A nanobody against an integrase arm-type DNA-binding domain

The nanobody covers a stretch of helix and a neighbouring loop on an integrase arm-type DNA-binding domain-containing protein from Rhodobacterales. Leucine, isoleucine and alanine make this surface partly hydrophobic, with charged side chains around them.

Target sequence: MPSLRLTRKSVDALPLTTAGQEFYRDDILRGFGVRVGTRSKVFFAEGQVDRQTKRVSIGRADVIAVDVARKRALGLLSAMAAGRDPSADRRALRS

Starting nanobody: EVQLVESGGGVVQPGGSLRLSCVASRIDFSKHLMAWYRQTPGNQRDWLATILSSDLKNYADSVKGRFTVSRDNAKNTVYLQMNSLRPEDTALYYCRDLYSDYWGQGTLVTVSS

A model of the two together, with the target as the first chain:
């Protein structure tokens, strides 16, 4: 998947697809990216929980500024690193 | 391969302060996402803070406003400044490289009246 510095300018320049989705990854924060479809661009955070890749949508690029989305991605990546996920496999459910 | 060594733990009174250090051996430390955790006996490690840069860092609600994470990339070191310490902060403190999933051995902090 291509990697670039996500900025308002670089995200605005990404072409909408004619079909399906294209994924672009941020070169500042590994795990932060943007999904580009036929009608919209959506920021996401992608990390590992128990060796499973989890991708969580953050919000539309026409609603959320890139810097805000990157900070939210850091929060989501931190939560995944803390083991927070609905499907998380924990050794003790109350720990 | 990353090796992490925590230091700076000790015994302090409630309301006191302590600064923890974590030295990494990896040359390109500046691009790694670093975190602090703590663990009490019989419990899982709790996440405390994550840092990539001075502008990209985050804290658990339990320590927000009392703990500050920072890094010095020239020294391959991440810091945790702990202020207004409480007995509940007594734990073994770990740093972790989230990209390589390497952990340190931990440094003990005891807060007792």
């Amino acid at each position: 998947m291509p990697s670039l510095r996500l900025t308002r300018k670089s995200v605005d320049a990404l072409p909408l697809t004619t079909a399906g989705q294209e994924f672009y990854r941020d070169d500042i924060l590994r795990g932060f990216g943007v999904r580009v479809g036929t009608r919209s661009k959506v920021f996401f955070a992608e990390g590992q929980v128990d060796r499973q890749t989890k991708r969580v949508s953050i919000g539309r690029a026409d609603v959320i500024a890139v810097d805000v989305a990157r900070k939210r991605a850091l929060g989501l990546l931190s939560a995944m690193a803390a083991g927070r996920d609905p499907s998380a496999d924990r050794r003790a459910l109350r720990s | 391969e990353v090796q992490l060594v925590e230091s700076g733990g000790g015994v302090v009174q409630p309301g006191g302060s302590l600064r923890l250090s974590c030295v990494a051996s990896r040359i390109d430390f500046s691009k790694h996402l670093m975190a602090w955790y703590r663990q009490t006996p019989g419990n899982q490690r709790d996440w405390l803070a994550t840092i990539l840069s001075s502008d990209l860092k985050n804290y658990a609600d339990s320590v927000k406003g009392r703990f500050t994470v920072s890094r010095d990339n020239a020294k391959n070191t991440v810091y945790l400044q702990m202020n207004s310490l409480r007995p509940e902060d007594t734990a073994l403190y770990y740093c972790r490289d989230l990209y390589s999933d390497y952990w340190g051995q931990g440094t003990l902090v005891t807060v007792s009246s």

Every structure and outcome here is computed, and none has been measured. Numbering runs sequentially along each chain, without an antibody scheme. Substitutions are always in the binder, and each candidate is built on and compared with the best design so far, the incumbent.

The first candidate combines L52Y in CDR2 with L98V in CDR3. Leu52 rests against the target's loop residues Ile28 and Leu29, and Leu98 against its helical Ala81. The modelled interface deteriorates sharply. Tyr52 keeps both partners and hydrogen-bonds to the Ile28 backbone, but Val98 hardly reaches Ala81, and binder residues 33, 50 and 58 lose contacts. A larger side chain at one site and a shorter one at the other may unseat the binder.

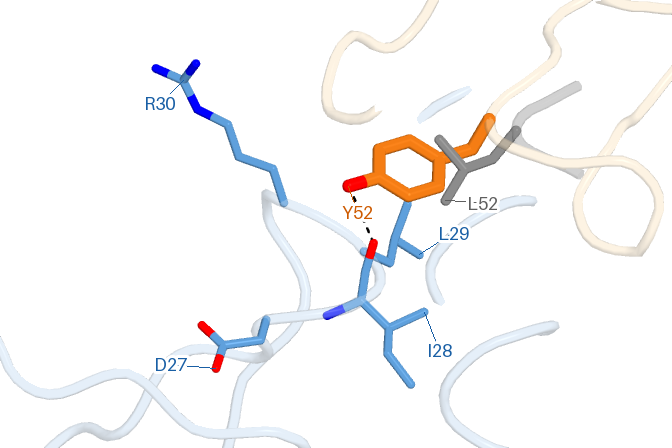
L52Y beside target residues Asp27 to Arg30, with the old side chain gray, the new one orange and the target blue. Only one of the repeated predictions is pictured each time, with dashes for its possible hydrogen bonds; a bond that most other predictions lack is treated as absent in the text.

Next come L56K and L98I. Leu56, in CDR2, lies against the target's Arg70 and Leu74, and Leu98 against Ala81. Here the modelled interface deteriorates severely, leaving no reliable placement for the binder. Lysine beside the target's Arg70 and Lys71 could be repelled, though isoleucine's different branching may also matter.

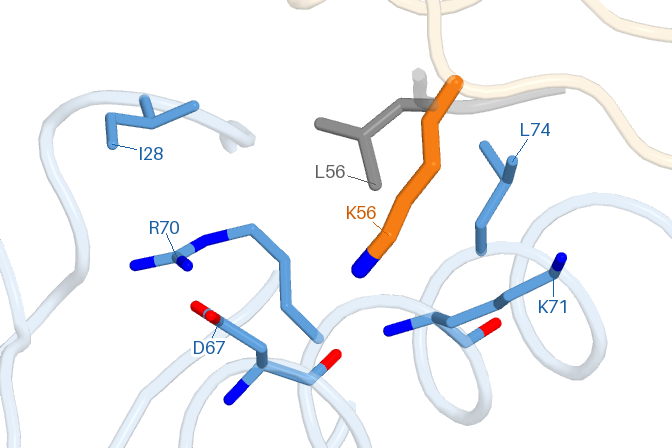
L56K, laid onto the earlier design's pose, near target Arg70, Lys71 and Leu74.

D55E and N58D both fall in CDR2, where Asp55 has no steady partner and Asn58 leans on the target's Leu74. The modelled interface improves, and this candidate becomes the incumbent. Glu55 also lacks a steady partner, and Asp58 only grazes Leu74 and Gly75. The contacts do not explain the gain, although extra negative charge may suit a basic helix.

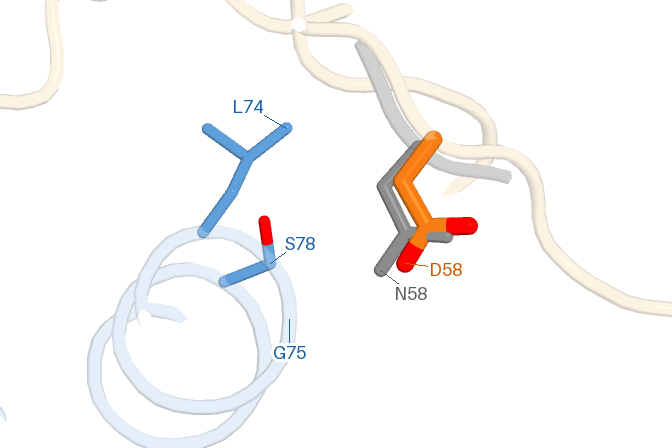
N58D beside target Leu74, Gly75 and Ser78.

In CDR3, R96Q and Y99F replace two hydrogen-bonding side chains. Arg96 bonds to the backbone of target Ala81, while Tyr99 lies along Arg30 and bonds to its backbone. A large deterioration of the modelled interface follows. Gln96 has no lasting contact, and Phe99 keeps the packing without the bond. Losing both polar links together is a plausible cause.

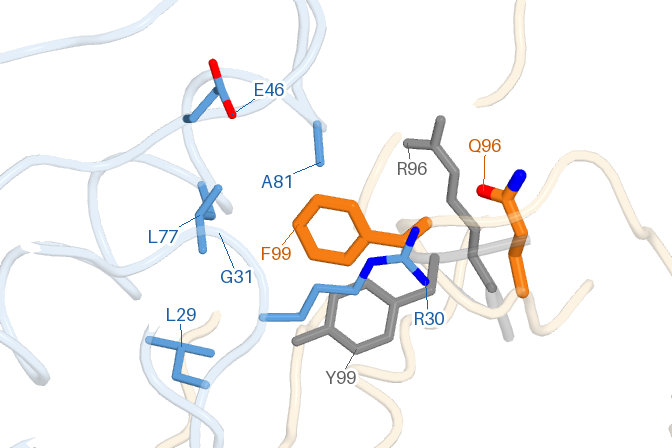
Y99F and R96Q with target Leu29, Arg30, Leu77 and Ala81.

H32S in CDR1 and D101G in CDR3 alter residues with no steady hold on the target. The modelled interface is essentially unchanged, and the incumbent stays. Neither replacement finds a partner, so these positions probably contribute little.

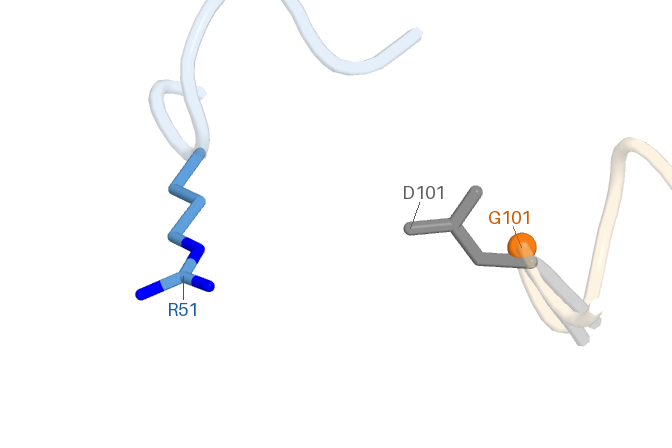
D101G with target Arg51.

The next candidate pairs S54K with Y99D. Ser54, in CDR2, makes no regular contact, whereas Tyr99 packs and hydrogen-bonds at the target's Arg30. With this pair the modelled interface improves, and both substitutions are carried forward. Lys54 has no steady partner and Asp99 only brushes Arg30. Attraction between aspartate and arginine could help, but neither substitution can be credited alone. The tyrosine is evidently dispensable, which casts more suspicion on R96Q in the earlier pair.

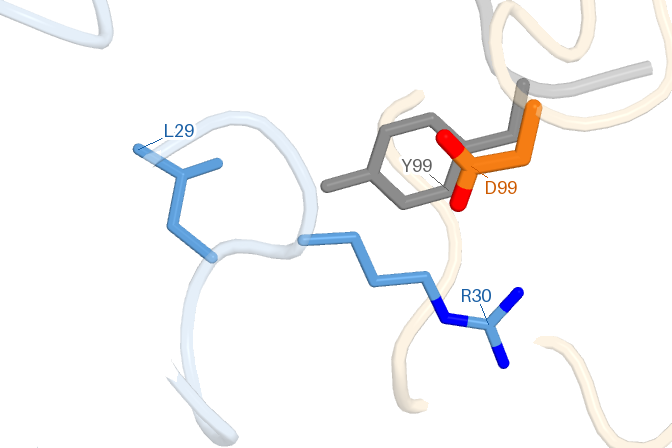
Y99D beside target Leu29 and Arg30.

E55T and L56F change CDR2 neighbours. In the new incumbent, Glu55 skims the target's Lys71, and Leu56 sits against Arg70 and Lys71. The modelled interface deteriorates. Thr55 still skims Lys71, Phe56 adds Leu74 to its partners, and Asp58 gains a hydrogen bond to target Ser78. These added contacts do not account for the decline; losing an acid near Lys71 might.

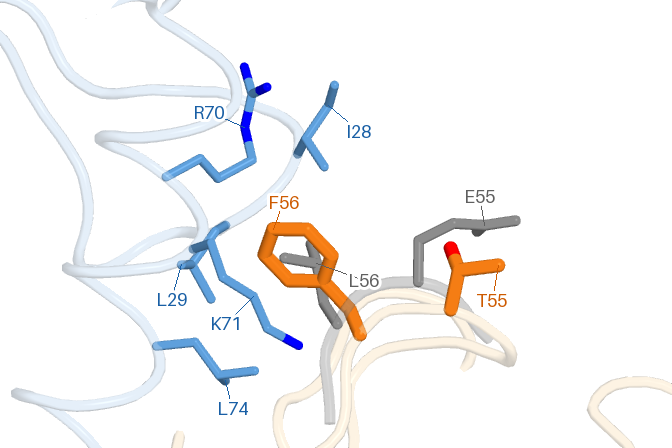
L56F and E55T with target Arg70, Lys71 and Leu74.

L52F comes with R96N. Leu52 covers the target's Ile28 and Leu29, while Arg96 now touches Ala81 only lightly. The modelled interface deteriorates so far that no dependable pose emerges. The ring may fit the loop poorly, or arginine may matter more than its light contact suggests.

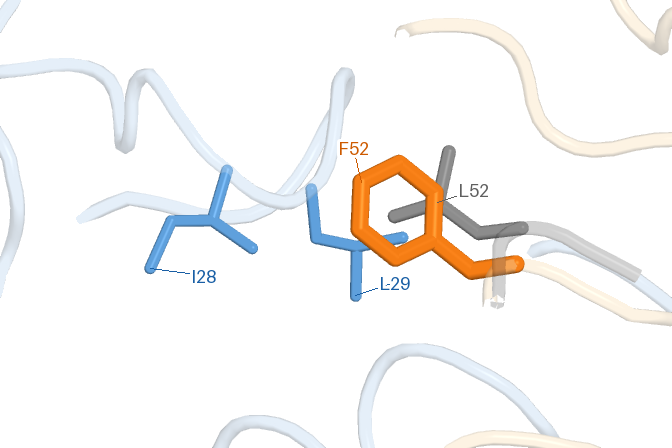
L52F beside target Ile28 and Leu29.

L56G and L98W replace the leucine against target Arg70 and Lys71 and the one against Ala81. The result is a steep deterioration of the modelled interface, with the binder's position uncertain. Glycine removes a packing side chain, while tryptophan may need more room than the site offers.

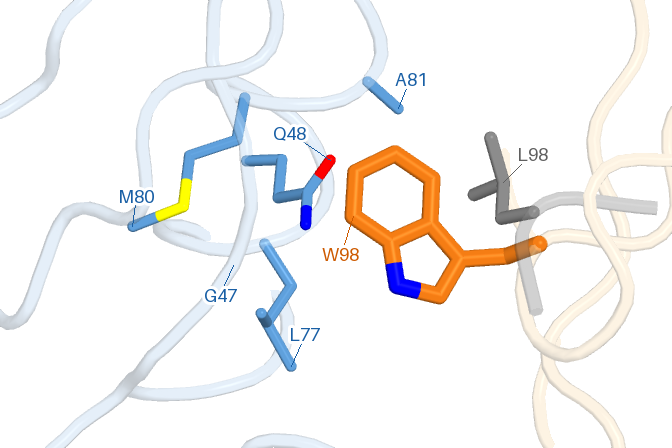
L98W with target Gly47, Leu77, Met80 and Ala81.

L52F returns with K57R, also in CDR2. Leu52 meets the target's Ile28 and Leu29, and Lys57 grazes Lys71 and Leu74. The modelled interface deteriorates, though less than with L52F and R96N. Phe52 retains both loop contacts, and Arg57 grazes only Leu74. Since the ring can be accommodated, R96N probably added to the earlier damage.

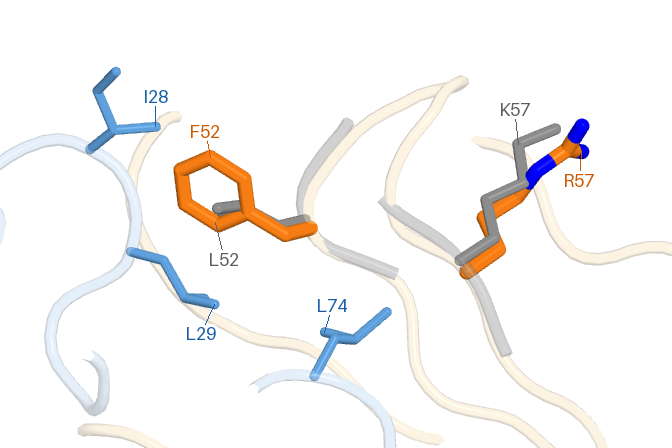
L52F and K57R with target Ile28, Leu29 and Leu74.

L56F is now paired with L98R, at the leucines facing target Arg70 and Lys71 and target Ala81, respectively. The modelled interface deteriorates drastically, and the binder finds no settled position. Phe56 allowed a pose alongside E55T, so the likelier culprit is arginine's long, charged side chain at a hydrophobic contact.

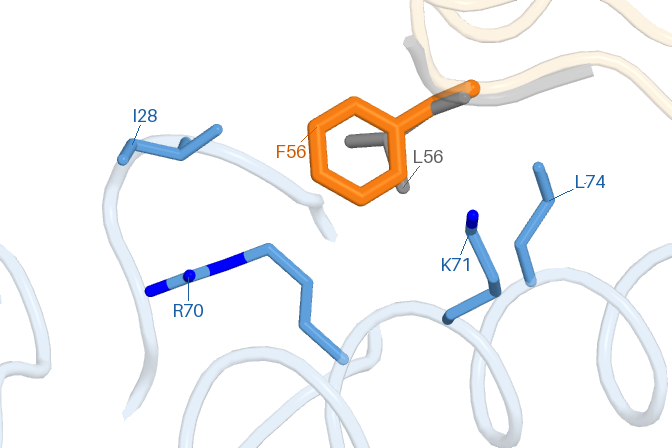
L56F near target Ile28, Arg70, Lys71 and Leu74.

Another candidate joins L56F to D58S. Leu56 lies on the target's Arg70 and Lys71, and Asp58 on Ser78. Again the modelled interface deteriorates greatly, without a trustworthy pose. Comparison with the milder E55T and L56F pair suggests that Asp58 matters, perhaps through its charge or reach.

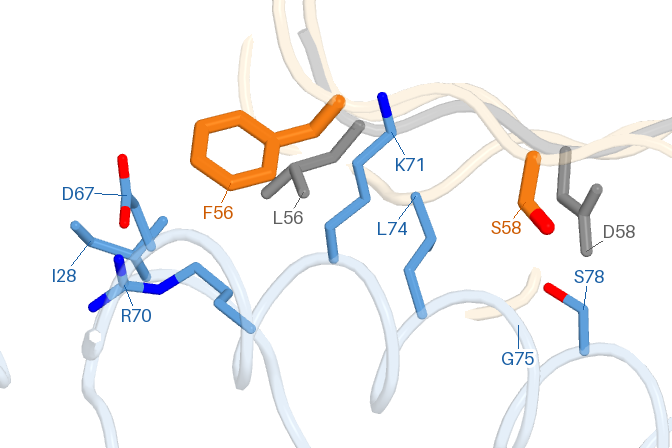
L56F and D58S with target Arg70, Lys71, Leu74 and Ser78.

L33I in CDR1 accompanies R96W. Leu33 spans the target's loop and helix, touching Leu29 and Leu77, and Arg96 just reaches Ala81. A major deterioration leaves the modelled interface undefined. Isoleucine may not bridge the two leucines as well, and tryptophan trades a flexible cation for a bulky ring.

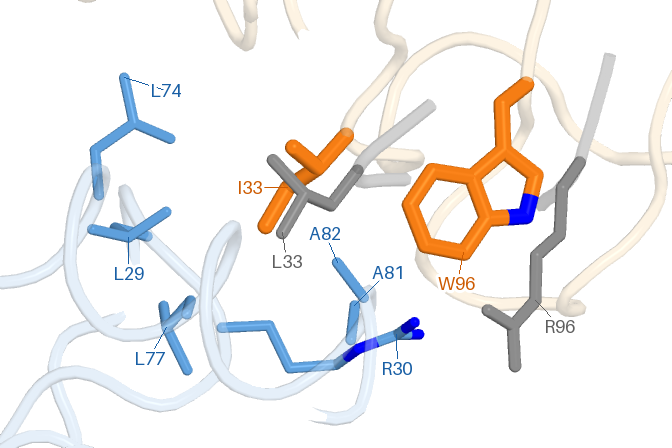
L33I and R96W with target Leu29, Leu77 and Ala81.

T50N and E55I alter CDR2, where Thr50 hydrogen-bonds to the target's Ser78 and Glu55 brushes Lys71. The modelled interface deteriorates. Asn50 keeps the bond and adds packing, and Ile55 still brushes Lys71. Elsewhere, Leu33 reaches target Leu74 and Asp58 bonds to Ser78. As with E55T, contacts grow while an acid disappears, hinting that the charge counts for more.

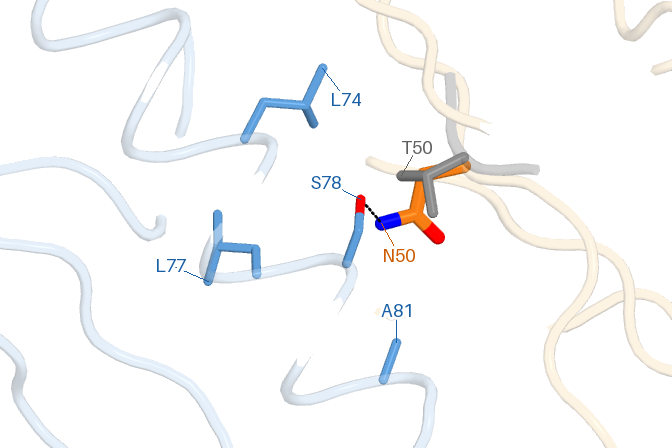
T50N with target Leu74, Leu77, Ser78 and Ala81.

H32Q is combined with L98W. His32 has no steady partner, and Leu98 rests on the target's Ala81. The modelled interface deteriorates heavily. Gln32 stays unengaged, while Trp98 meets target Gly47 and Leu77 instead of Ala81. Asp99 gains a salt bridge to Arg30, but Leu33 swaps Leu77 for Leu74, the binder's Trp47 leaves Ala82, and Asp58 leaves Ser78. Position 32 tolerated serine, so the new ring probably shifts the binder along the helix.

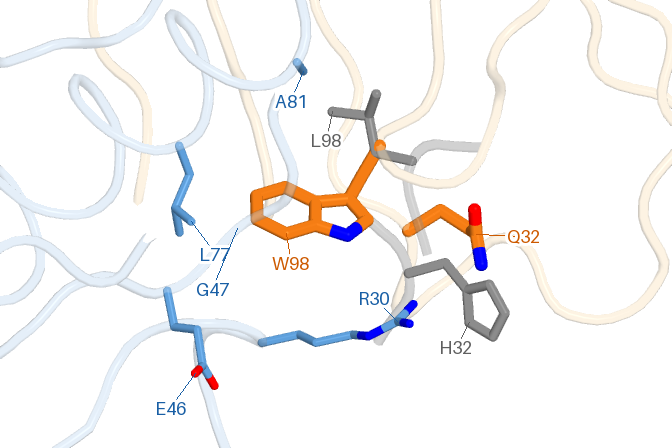
L98W and H32Q with target Arg30, Gly47, Leu77 and Ala81.

L33R and D58R put arginines where Leu33 touches target Leu29 and Leu77 and where Asp58 touches Ser78. The modelled interface deteriorates badly, and no convincing pose remains. One likely disrupts a hydrophobic contact, while the other reverses a charge facing the basic helix.

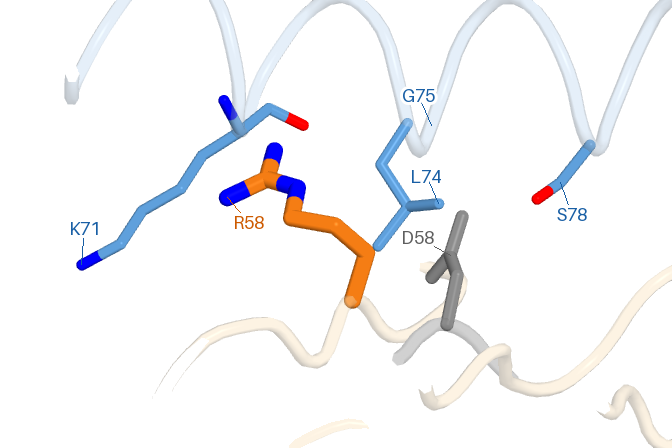
D58R with target Lys71, Leu74, Gly75 and Ser78.

The best design overall carries S54K, D55E, N58D and Y99D. Its modelled interface is confidently placed and greatly improved over the start.

Final nanobody: EVQLVESGGGVVQPGGSLRLSCVASRIDFSKHLMAWYRQTPGNQRDWLATILSKELKDYADSVKGRFTVSRDNAKNTVYLQMNSLRPEDTALYYCRDLDSDYWGQGTLVTVSS

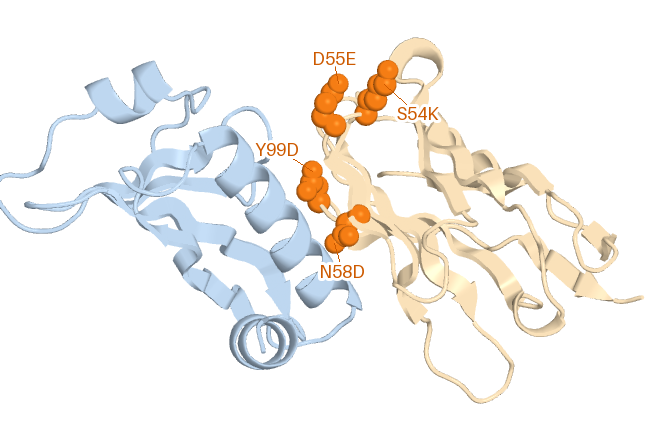
The final complex, with the target pale blue, the binder pale orange and side chains that differ from the start as orange spheres.

For this target, the predictions favor leucines at binder positions 33, 52, 56 and 98. Leu33 bridges the target's Leu29 and Leu77, Leu52 covers Ile28 and Leu29, Leu56 lies along Arg70 and Lys71, and Leu98 meets Ala81. The framework contributes too, with Trp47 over Ser78, Ala81 and Ala82, and Tyr37 hydrogen-bonded to the Ala81 backbone. Thr50 bonds to Ser78, and Lys31 forms a salt bridge with Asp27. Of these, positions 31, 37 and 47 were never varied.

Around that core, the predictions favor acids at 55, 58 and 99 and keeping Arg96, while Lys54 is at least tolerated. They disfavor aromatic, charged, shorter or differently branched replacements for the leucines, and loss or reversal of the charge at 55 or 58, even when new contacts appear. Because every substitution came with a partner, these preferences for individual positions remain inferences.